# Nanobody mutations against anaerobic ribonucleoside-triphosphate reductase activating protein

The target is anaerobic ribonucleoside-triphosphate reductase activating protein from Gammaproteobacteria.

Target sequence: MFNYLTPQVVLQEVPGEVSLLFTITGCALKCEGCHSPEIHDPNYGQPLTEADYIKWLDKYQALISCVVFFGGEWQSDQLIICLSIAKKRGLKTCLYTGKDKLSKPILAQLDYVKYGRWQPKLGGLDKATTNQRFVNVHTGELLNAKFQTH

Starting nanobody sequence: QVQLVESGGGLVQPGGSLRLSCAASGFNINDVYMNWVRQPPGKGLEWVSAIMPALDLIYYADSVEGRFTIIRDNDKKMVYLQMTSLKTEDTAVYYCARVGGGLRGKGYGRYEPEGQGTQVTVSS

Modelled complex:
């Protein structure tokens, strides 16, 4: 059972969507320069039960168009269940991961993926130098341009 | 032409109150989600509250629930944010916005403020 921080409505993390963000604690990648170092502690936050997840979706269903997870791929069975529930409700799904690849069962549940660990020298999705890639899973299209402004 | 104009910001002490106003023109505010979002100093945009009065739907971020009230006046085409028990962490530029998803089957692109916003500063 992964732990999570209180979900937030976010407007910029998935271009074109109003998303409910679930931040999952216990990232094993040890991203250097992380702005929220407490999320590396797997005991920080609260357990995300299926009942609590459903309550959060019920609360925001009419407002949101997408569910986004920051992390959680290291608990793939639970992540797949959560993504599947969102898909059955007609919501888009997105995962932010530090990995460069994901398993086929996880990808089958996703509309969007952000790949790549945080590297301070390369910057984030708003920088042309970034190692990170935001991808439409269905088309394979790279969508990084949607994060870049003048 | 769609236009959103925010006002009512100012400097207040912790525990104080303010009422923000959003004047809307160029569309029917009854049929859309009207939102308050804020940008704290040096940080990204944070969603605060939404209202869709035709469906009797009102939402608040957990950080403001119980302290802030979103209100709409249909006759004046106004949306308000009544803020009470203000904290220093409420310091931000506040914007109103038409942002909403599931009701009409549309997502929104990257949010960009449509108005100039109104500054709220909570300082002792």
């Amino acid at each position: 059972m992964f732990n999570y921080l209180t979900p937030q409505v976010v407007l910029q993390e998935v271009p074109g969507e109003v998303s409910l963000l679930f931040t999952i604690t216990g990232c094993a990648l040890k991203c250097e320069g992380c702005h929220s170092p407490e999320i590396h502690d797997p005991n920080y936050g609260q357990p995300l039960t299926e009942a609590d997840y459903i309550k959060w979706l019920d609360k925001y269903q009419a407002l949101i168009s997408c569910v986004v997870f920051f992390g959680g791929e290291w608990q793939s069975d639970q992540l797949i269940i959560c993504l599947s529930i969102a898909k059955k409700r007609g919501l888009k799904t997105c995962l932010y991961t530090g990995k460069d690849k994901l398993s086929k069962p996880i990808l089958a549940q996703l509309d969007y993926v952000k790949y790549g660990r945080w590297q301070p020298k390369l910057g984030g999705l708003d920088k042309a130098t970034t190692n990170q890639r935001f991808v439409n899973v269905h088309t394979g299209e790279l969508l990084n341009a949607k994060f870049q402004t003048h | 032409q769609v236009q959103l104009v925010e006002s009512g910001g100012g400097l207040v002490q912790p525990g104080g109150s303010l009422r923000l106003s959003c004047a809307a023109s160029g569309f029917n505010i009854n049929d859309v989600y009207m939102n308050w979002v804020r940008q704290p100093p040096g940080k990204g945009l944070e969603w605060v509250s939404a209202i869709m009065p035709a469906l009797d739907l009102i939402y608040y971020a957990d950080s403001v629930e119980g302290r802030f009230t979103i209100i709409r006046d249909n006759d004046k085409k106004m949306v308000y944010l009544q803020m009470t028990s203000l904290k220093t962490e409420d310091t931000a530029v506040y914007y109103c916005a038409r942002v909403g998803g599931g009701l009409r089957g549309k997502g929104y692109g990257r949010y960009e403020p449509e108005g100039q916003g109104t500054q709220v500063t909570v300082s002792s």

Every structure and binding effect described here is computed, not measured.

## Tyr33Met, Gly102Ile, Arg110Leu

Q: Is Tyr33Met/Gly102Ile/Arg110Leu an upgrade over the starting design for binding?

A: No, it's a predicted downgrade, so the start remains the running best. In the binder, numbered sequentially, Met33 in CDR1 still rests against target Leu63 but lacks tyrosine's hydroxyl, losing the hydrogen bond to target Ala62's backbone. Ile102 only brushes target Leu63, Leu110 trades arginine's scattered light contacts for one with target His150, and the binder shifts.

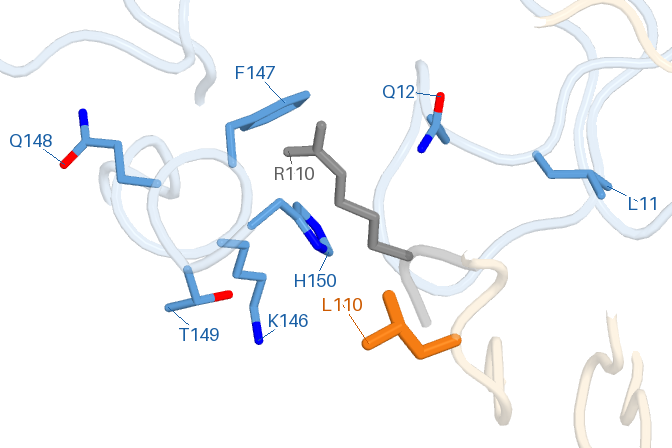
Arg110Leu, with the old side chain gray and the new orange, near target Gln12, Phe147 and His150 in blue. Throughout, dashed lines are the polar contacts of just the one model drawn; the description keeps to bonds found in a majority of the models.

## Ile58Lys, Arg110Asp

Q: Would ordering Ile58Lys/Arg110Asp give me a better binder than I have now?

A: No, a far worse binder is predicted, and the start stays. The mutant cannot be placed reliably. Binder Ile58 has no stable target contact to lose, so the charge reversal at 110, which borders the target, is a plausible but unproven cause.

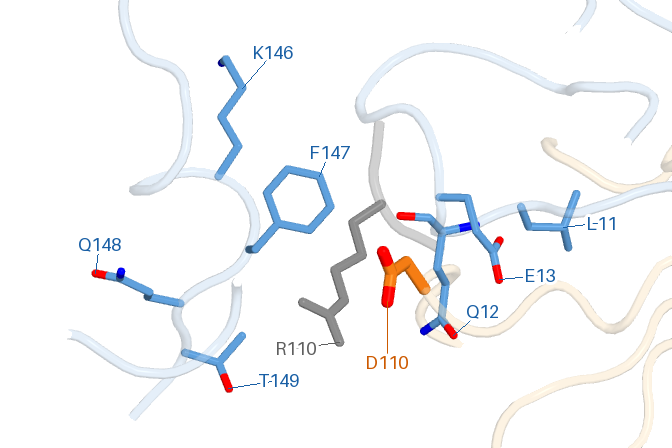
Arg110Asp, overlaid on the earlier pose, near target Gln12, Glu13 and Lys146.

## Tyr33Lys, Ala50Val, Gly107Arg

Q: Quick question: does Tyr33Lys/Ala50Val/Gly107Arg make the nanobody bind better?

A: No, it is expected to bind far worse and is dropped. No dependable pose emerges. Binder Tyr33 and, more lightly, Ala50 meet target Leu63, where added charge or bulk may fit poorly. Arg107 also puts a large side chain on a flexible glycine position.

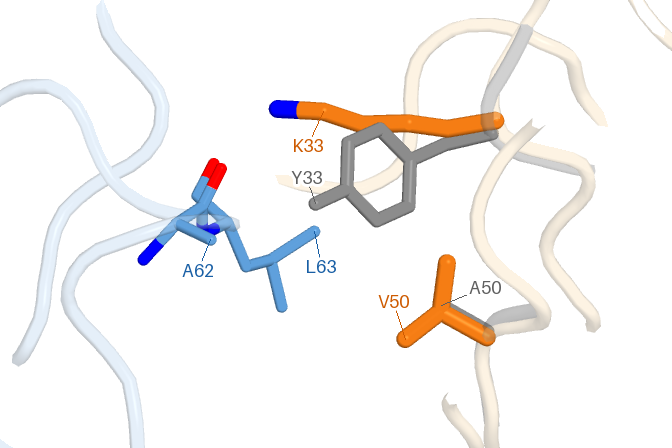
Tyr33Lys and Ala50Val, overlaid on the earlier pose, beside target Ala62 and Leu63.

## Tyr59Ile, Gly100Met, Gly109Leu

Q: What's Tyr59Ile/Gly100Met/Gly109Leu likely to do to binding?

A: Likely diminish it greatly, so the start stays. The predicted placement is unreliable. The mutant removes the CDR2 aromatic ring lying against target Tyr60 and Leu63 and enlarges two glycines that skim the target. Lost packing or crowding could be responsible.

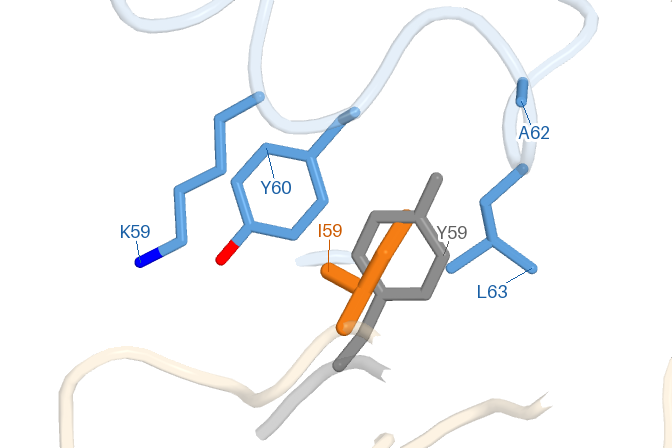
Tyr59Ile beside target Tyr60 and Leu63.

## Val99Thr, Gly107Leu

Q: How would Val99Thr/Gly107Leu change the binder's engagement with the target?

A: It strengthens predicted engagement and becomes the running best. The pose moves, and binder residue 99 in CDR3, now polar but similar in size, meets target Val18 instead of Leu11. Position 107 has no lasting contact before or after, so the contacts don't clearly explain the gain.

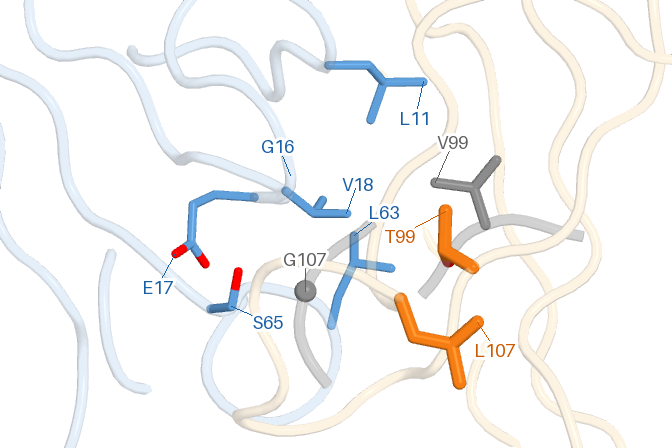
Val99Thr and Gly107Leu with target Leu11, Gly16 and Val18.

## Tyr108Phe, Arg110Asp, Glu112Asp

Q: Is Tyr108Phe/Arg110Asp/Glu112Asp an upgrade over the running best?

A: No, it's a steep predicted downgrade and is discarded. The original residues graze target Gly16, Leu11 and Thr149, respectively, while the mutant has no trustworthy pose. Two mutations are conservative, which again casts suspicion on Asp110 without isolating it.

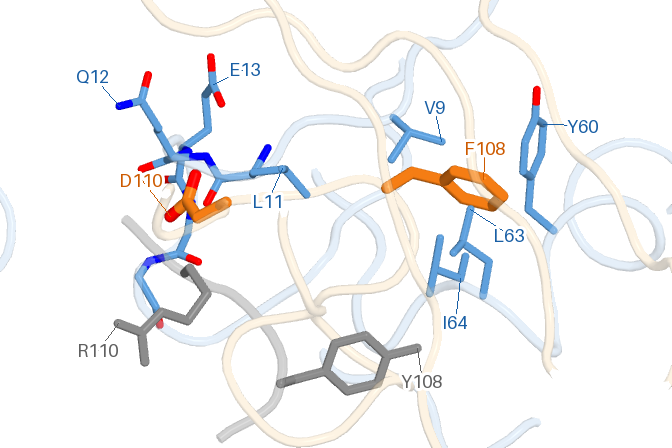
Arg110Asp and Tyr108Phe, overlaid on the earlier pose, with target Leu11, Gln12 and Glu13.

## Met52Leu, Gly100Glu, Leu107Phe

Q: Would ordering Met52Leu/Gly100Glu/Leu107Phe give me a better binder?

A: Yes, a far better binder is predicted, and it becomes the running best. Binder Phe107 lies against target Gly16, whose lack of a side chain lets a ring approach the backbone. Glu100 gains a faint contact with target Leu63, and position 52 still makes no stable contact. The new packing may help, but credit cannot be divided.

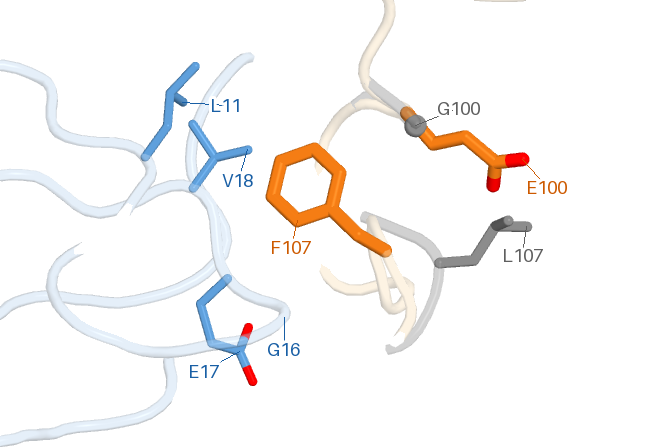
Leu107Phe and Gly100Glu with target Gly16, Glu17 and Val18.

## Gly102Leu, Lys106Leu

Q: Does Gly102Leu/Lys106Leu make the nanobody bind better?

A: No, predicted binding is far worse, and neither mutation is kept. In the running best, Gly102 and Lys106 form backbone hydrogen bonds with target Ala62 and Gly16, and Lys106 also leans on target Val18. The mutant has no convincing pose, perhaps because the leucines disfavor that loop shape.

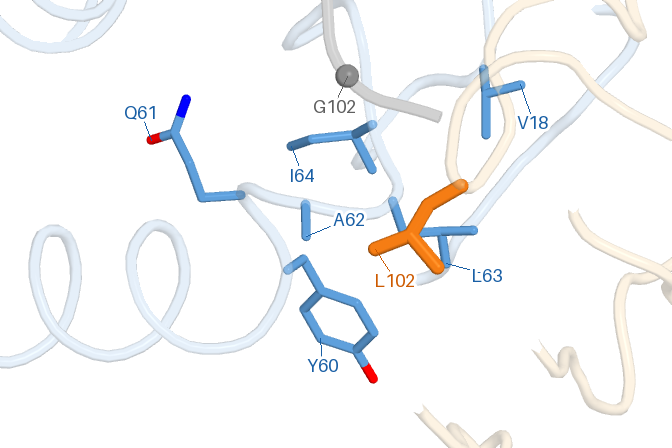
Gly102Leu, overlaid on the earlier pose, near target Ala62, Leu63 and Ile64.

## Tyr33Leu, Phe107Ile, Arg110Gln

Q: What's Tyr33Leu/Phe107Ile/Arg110Gln likely to do to binding?

A: Likely diminish it sharply, so the running best stands. Three contacting side chains change together: Tyr33 on target Ala62 and Leu63, Phe107 on target Gly16, and Arg110, which now hydrogen-bonds to target Gln12 and rests on target Phe147. The mutant's modelled position is too uncertain to show which matters.

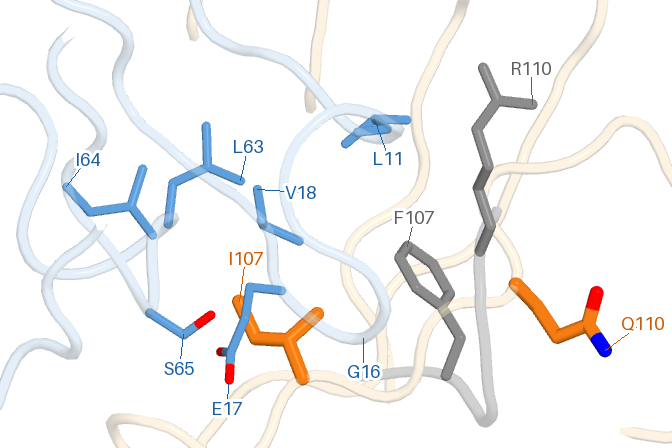
Phe107Ile and Arg110Gln, overlaid on the earlier pose, with target Leu11, Gly16 and Val18.

## Gly102Ser, Gly109Gln, Tyr111His

Q: How would Gly102Ser/Gly109Gln/Tyr111His change engagement?

A: It greatly weakens predicted engagement and is set aside. Binder positions 102 and 109 lose their backbone hydrogen bonds with target Ala62 and Gly16. The smaller, more polar His111 gives up tyrosine's hold on target Leu11 and Gln12. Binder Leu103 and Phe107 also lose packing, suggesting a wider loop disturbance.

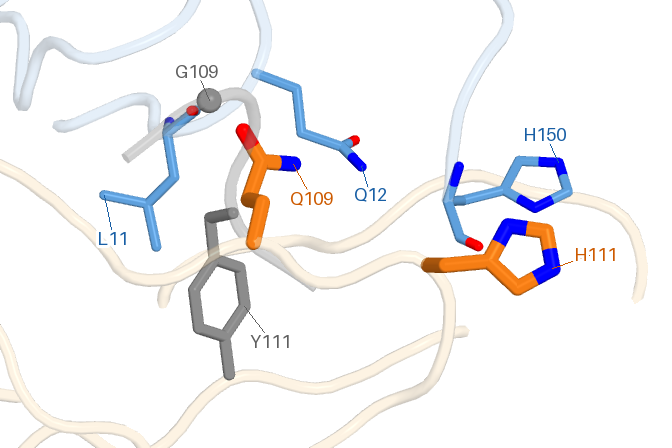
Tyr111His and Gly109Gln near target Leu11 and Gln12, with the old binder overlaid on the new pose.

## Glu100Leu, Gly109Glu

Q: Is Glu100Leu/Gly109Glu an upgrade for binding?

A: No, it's a large predicted downgrade and is not kept. Binder Glu109 retains the backbone bond with target Gly16 and adds a salt bridge to target Lys146, while binder Asp62 gains one to target Lys59. However, position 100 leaves target Leu63, Leu103 leaves target Gly90 and Leu91, and Phe107 leaves target Gly16. Lost packing seems to outweigh the new charge pairs.

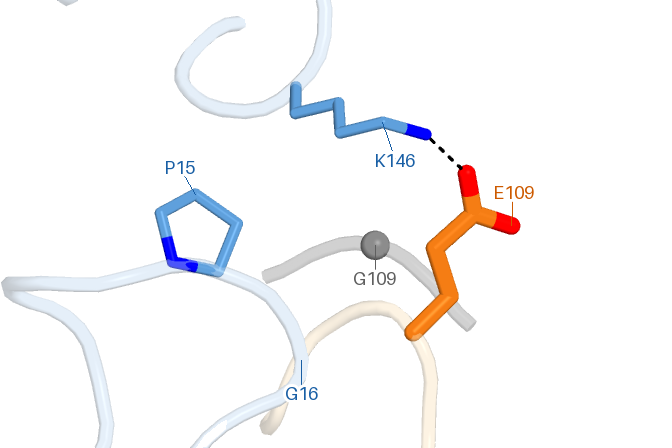
Gly109Glu with target Pro15, Gly16 and Lys146.

## Tyr33Lys, Leu57Trp, Arg104Leu

Q: Would ordering Tyr33Lys/Leu57Trp/Arg104Leu give me a better binder?

A: No, a much worse one is expected, so the running best stays. No reliable pose is found. Lys33 would again bring charge toward nonpolar target Ala62 and Leu63. Bulky Trp57 and nonpolar Leu104 could also contribute, replacing residues that brush target Ala62 and Ser65.

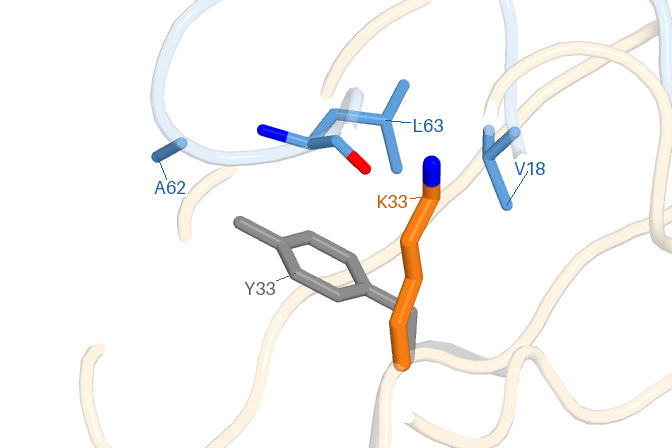
Tyr33Lys, overlaid on the earlier pose, with target Val18, Ala62 and Leu63.

## Tyr33Thr, Thr99Val, Phe107Leu

Q: Quick question: does Tyr33Thr/Thr99Val/Phe107Leu improve binding?

A: Yes, predicted binding goes up, making this the running best. Binder Leu107 fits against target Gly16 and Val18 and forms a backbone hydrogen bond with that glycine. Val99 stays on target Val18. Small Thr33 surrenders tyrosine's bond to target Ala62 and only grazes target Leu63.

Nearby, binder Leu103 moves from target Gly90 and Leu91 to Ala62. Binder Arg104 takes over Gly102's backbone bond with target Ala62 and meets target Ile64. Removing the tyrosine ring may make room for this, though no mutant tests it alone.

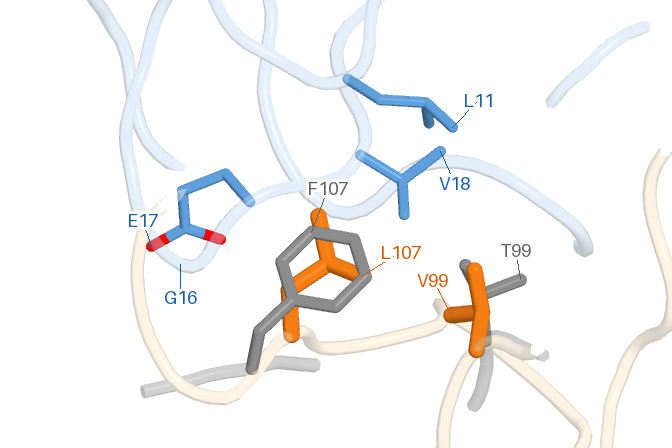
Phe107Leu and Thr99Val with target Gly16 and Val18.

## Lys106Gln, Arg110Gly, Tyr111Phe

Q: What's Lys106Gln/Arg110Gly/Tyr111Phe likely to do to binding?

A: A large drop is predicted, and the mutant is discarded. Binder Gly110 loses arginine's hydrogen bonds to the backbones of target Gln12 and Phe147, along with its packing. Gln106 still skims target Gly16 and Phe111 still covers target Leu11, so losing arginine is the likeliest cause, although Phe111 also drops a backbone bond.

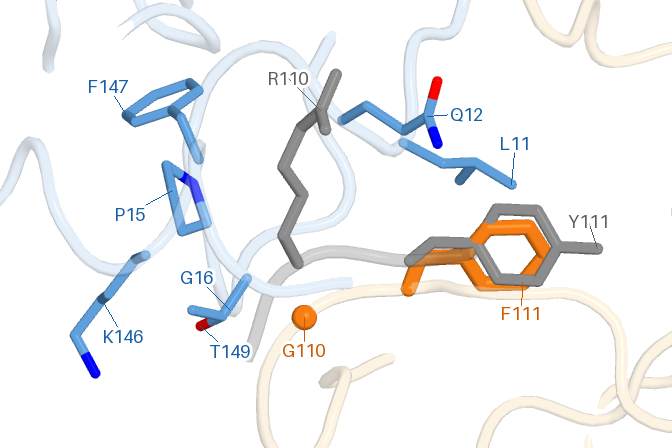
Arg110Gly and Tyr111Phe with target Leu11, Gln12, Pro15 and Phe147.

## Val32Ala, Lys106Gln, Leu107Gly

Q: How would Val32Ala/Lys106Gln/Leu107Gly change engagement?

A: It severely weakens modelled engagement and is dropped. Binder positions 106 and 107 lose touch with target Gly16, and residues 103 to 105 lose contacts with target Ala62 and Leu63. Position 32 has no firm contact either way. This suggests Leu107 helps anchor the present loop arrangement.

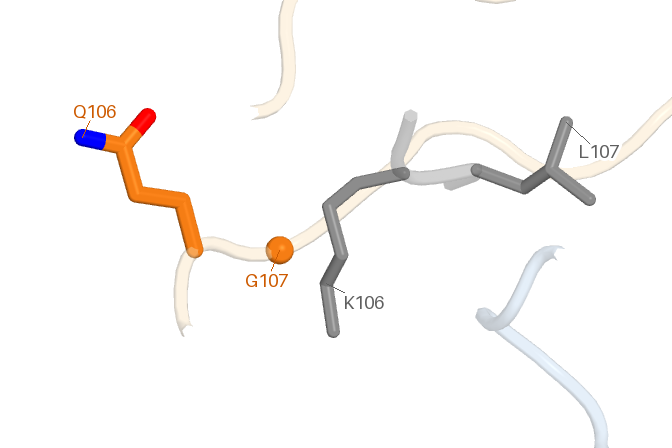
Leu107Gly and Lys106Gln, with the old binder overlaid on the new pose and no target residue close enough to draw.

## Leu57Pro, Gly109Ala, Arg110Leu

Q: Is Leu57Pro/Gly109Ala/Arg110Leu an upgrade?

A: No, it's a major predicted downgrade, and the running best stands. Binder Leu110 finds target Leu11 but cannot reproduce arginine's side-chain hydrogen bonds. Ala109 loses the backbone bond with target Gly16, Pro57 loses a light touch on target Ala62, and Arg104 releases target Ala62 and Ile64.

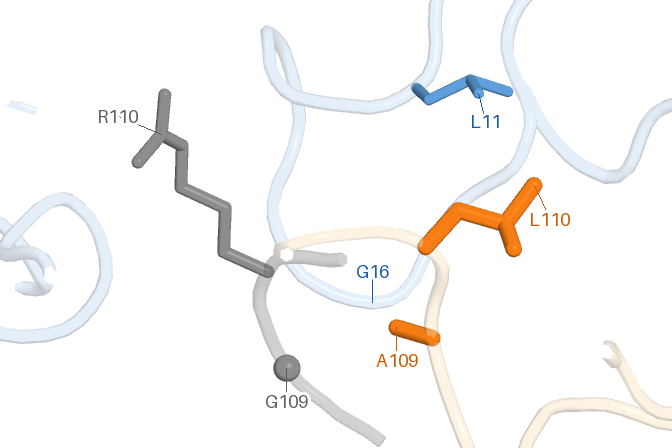
Arg110Leu and Gly109Ala near target Leu11 and Gly16, with the old binder overlaid on the new pose.

## Gly109Tyr, Tyr111Arg, Glu112Asp

Q: Would ordering Gly109Tyr/Tyr111Arg/Glu112Asp give me a better binder?

A: No, it is computed to be far worse and is not kept. Charged Arg111 abandons target Leu11 and Gln12, and shorter Asp112 leaves target Thr149. The binder shifts, gathering its Tyr109, Val37 and Trp47 around target Leu11, but position 109 no longer bonds to target Gly16.

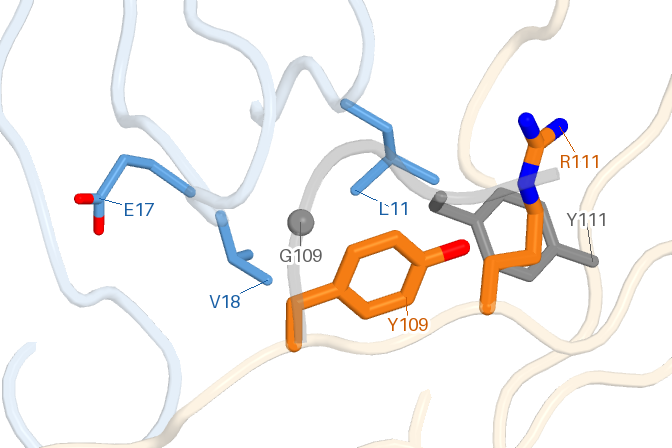
Tyr111Arg and Gly109Tyr near target Leu11 and Val18, with the old binder overlaid on the new pose.

## Gly109Pro, Tyr111Phe

Q: Does Gly109Pro/Tyr111Phe make the nanobody bind better?

A: No, it is predicted to bind far worse and is set aside. Binder Phe111 preserves tyrosine's contacts, which points toward Pro109. Proline restricts the backbone and has no amide hydrogen, and the bond with target Gly16 disappears. Binder Ala50, Val99 and Leu103 lose packing too.

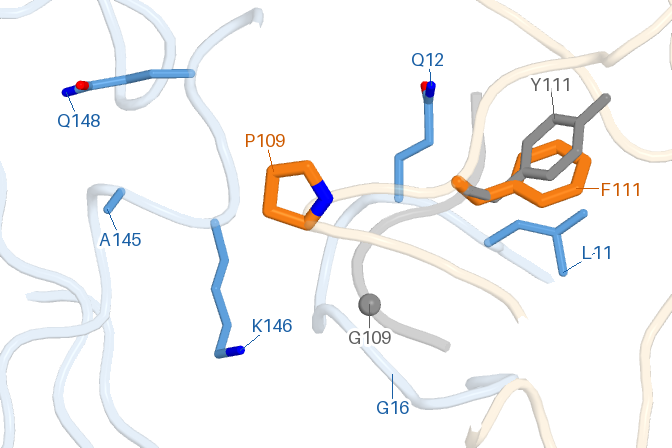
Tyr111Phe and Gly109Pro with target Leu11, Gln12 and Gly16.

## What this target wants from a binder

The best design overall carries Tyr33Thr, Met52Leu, Gly100Glu and Gly107Leu. It is predicted to bind far better than the start, with a confidently modelled interface.

Final sequence: QVQLVESGGGLVQPGGSLRLSCAASGFNINDVTMNWVRQPPGKGLEWVSAILPALDLIYYADSVEGRFTIIRDNDKKMVYLQMTSLKTEDTAVYYCARVEGGLRGKLYGRYEPEGQGTQVTVSS

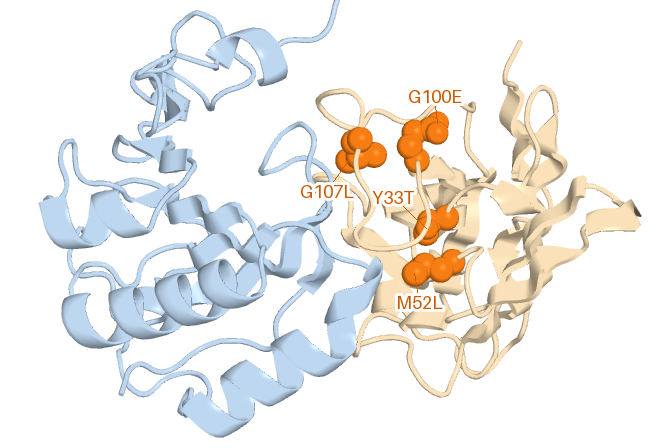
The final complex, with the target pale blue, the binder pale orange and side chains differing from the start as orange spheres.

The predictions favor a binder loop that pairs with the target's backbone: Arg104 and Gly105 with target Ala62 and Leu63, and Leu107 and Gly109 with target Gly16. They also favor nonpolar cover, with binder Trp47, Ala50 and Tyr59 on target Leu63, Leu52 and Leu103 on target Ala62, Val99 and Leu107 on target Val18, and Tyr111's ring on target Leu11. Arginine at binder 110 reaches the backbones of target Gln12 and Phe147, while acidic binder Asp62 and Glu65 pair with target Lys59. Small threonine is accommodated at binder 33.

The predictions disfavor mutants that replace binder Gly109 or Arg110, put lysine at 33, or strip the side chain from 107, even when some add contacts elsewhere. Because every mutant combines mutations, these single-position preferences remain inferences.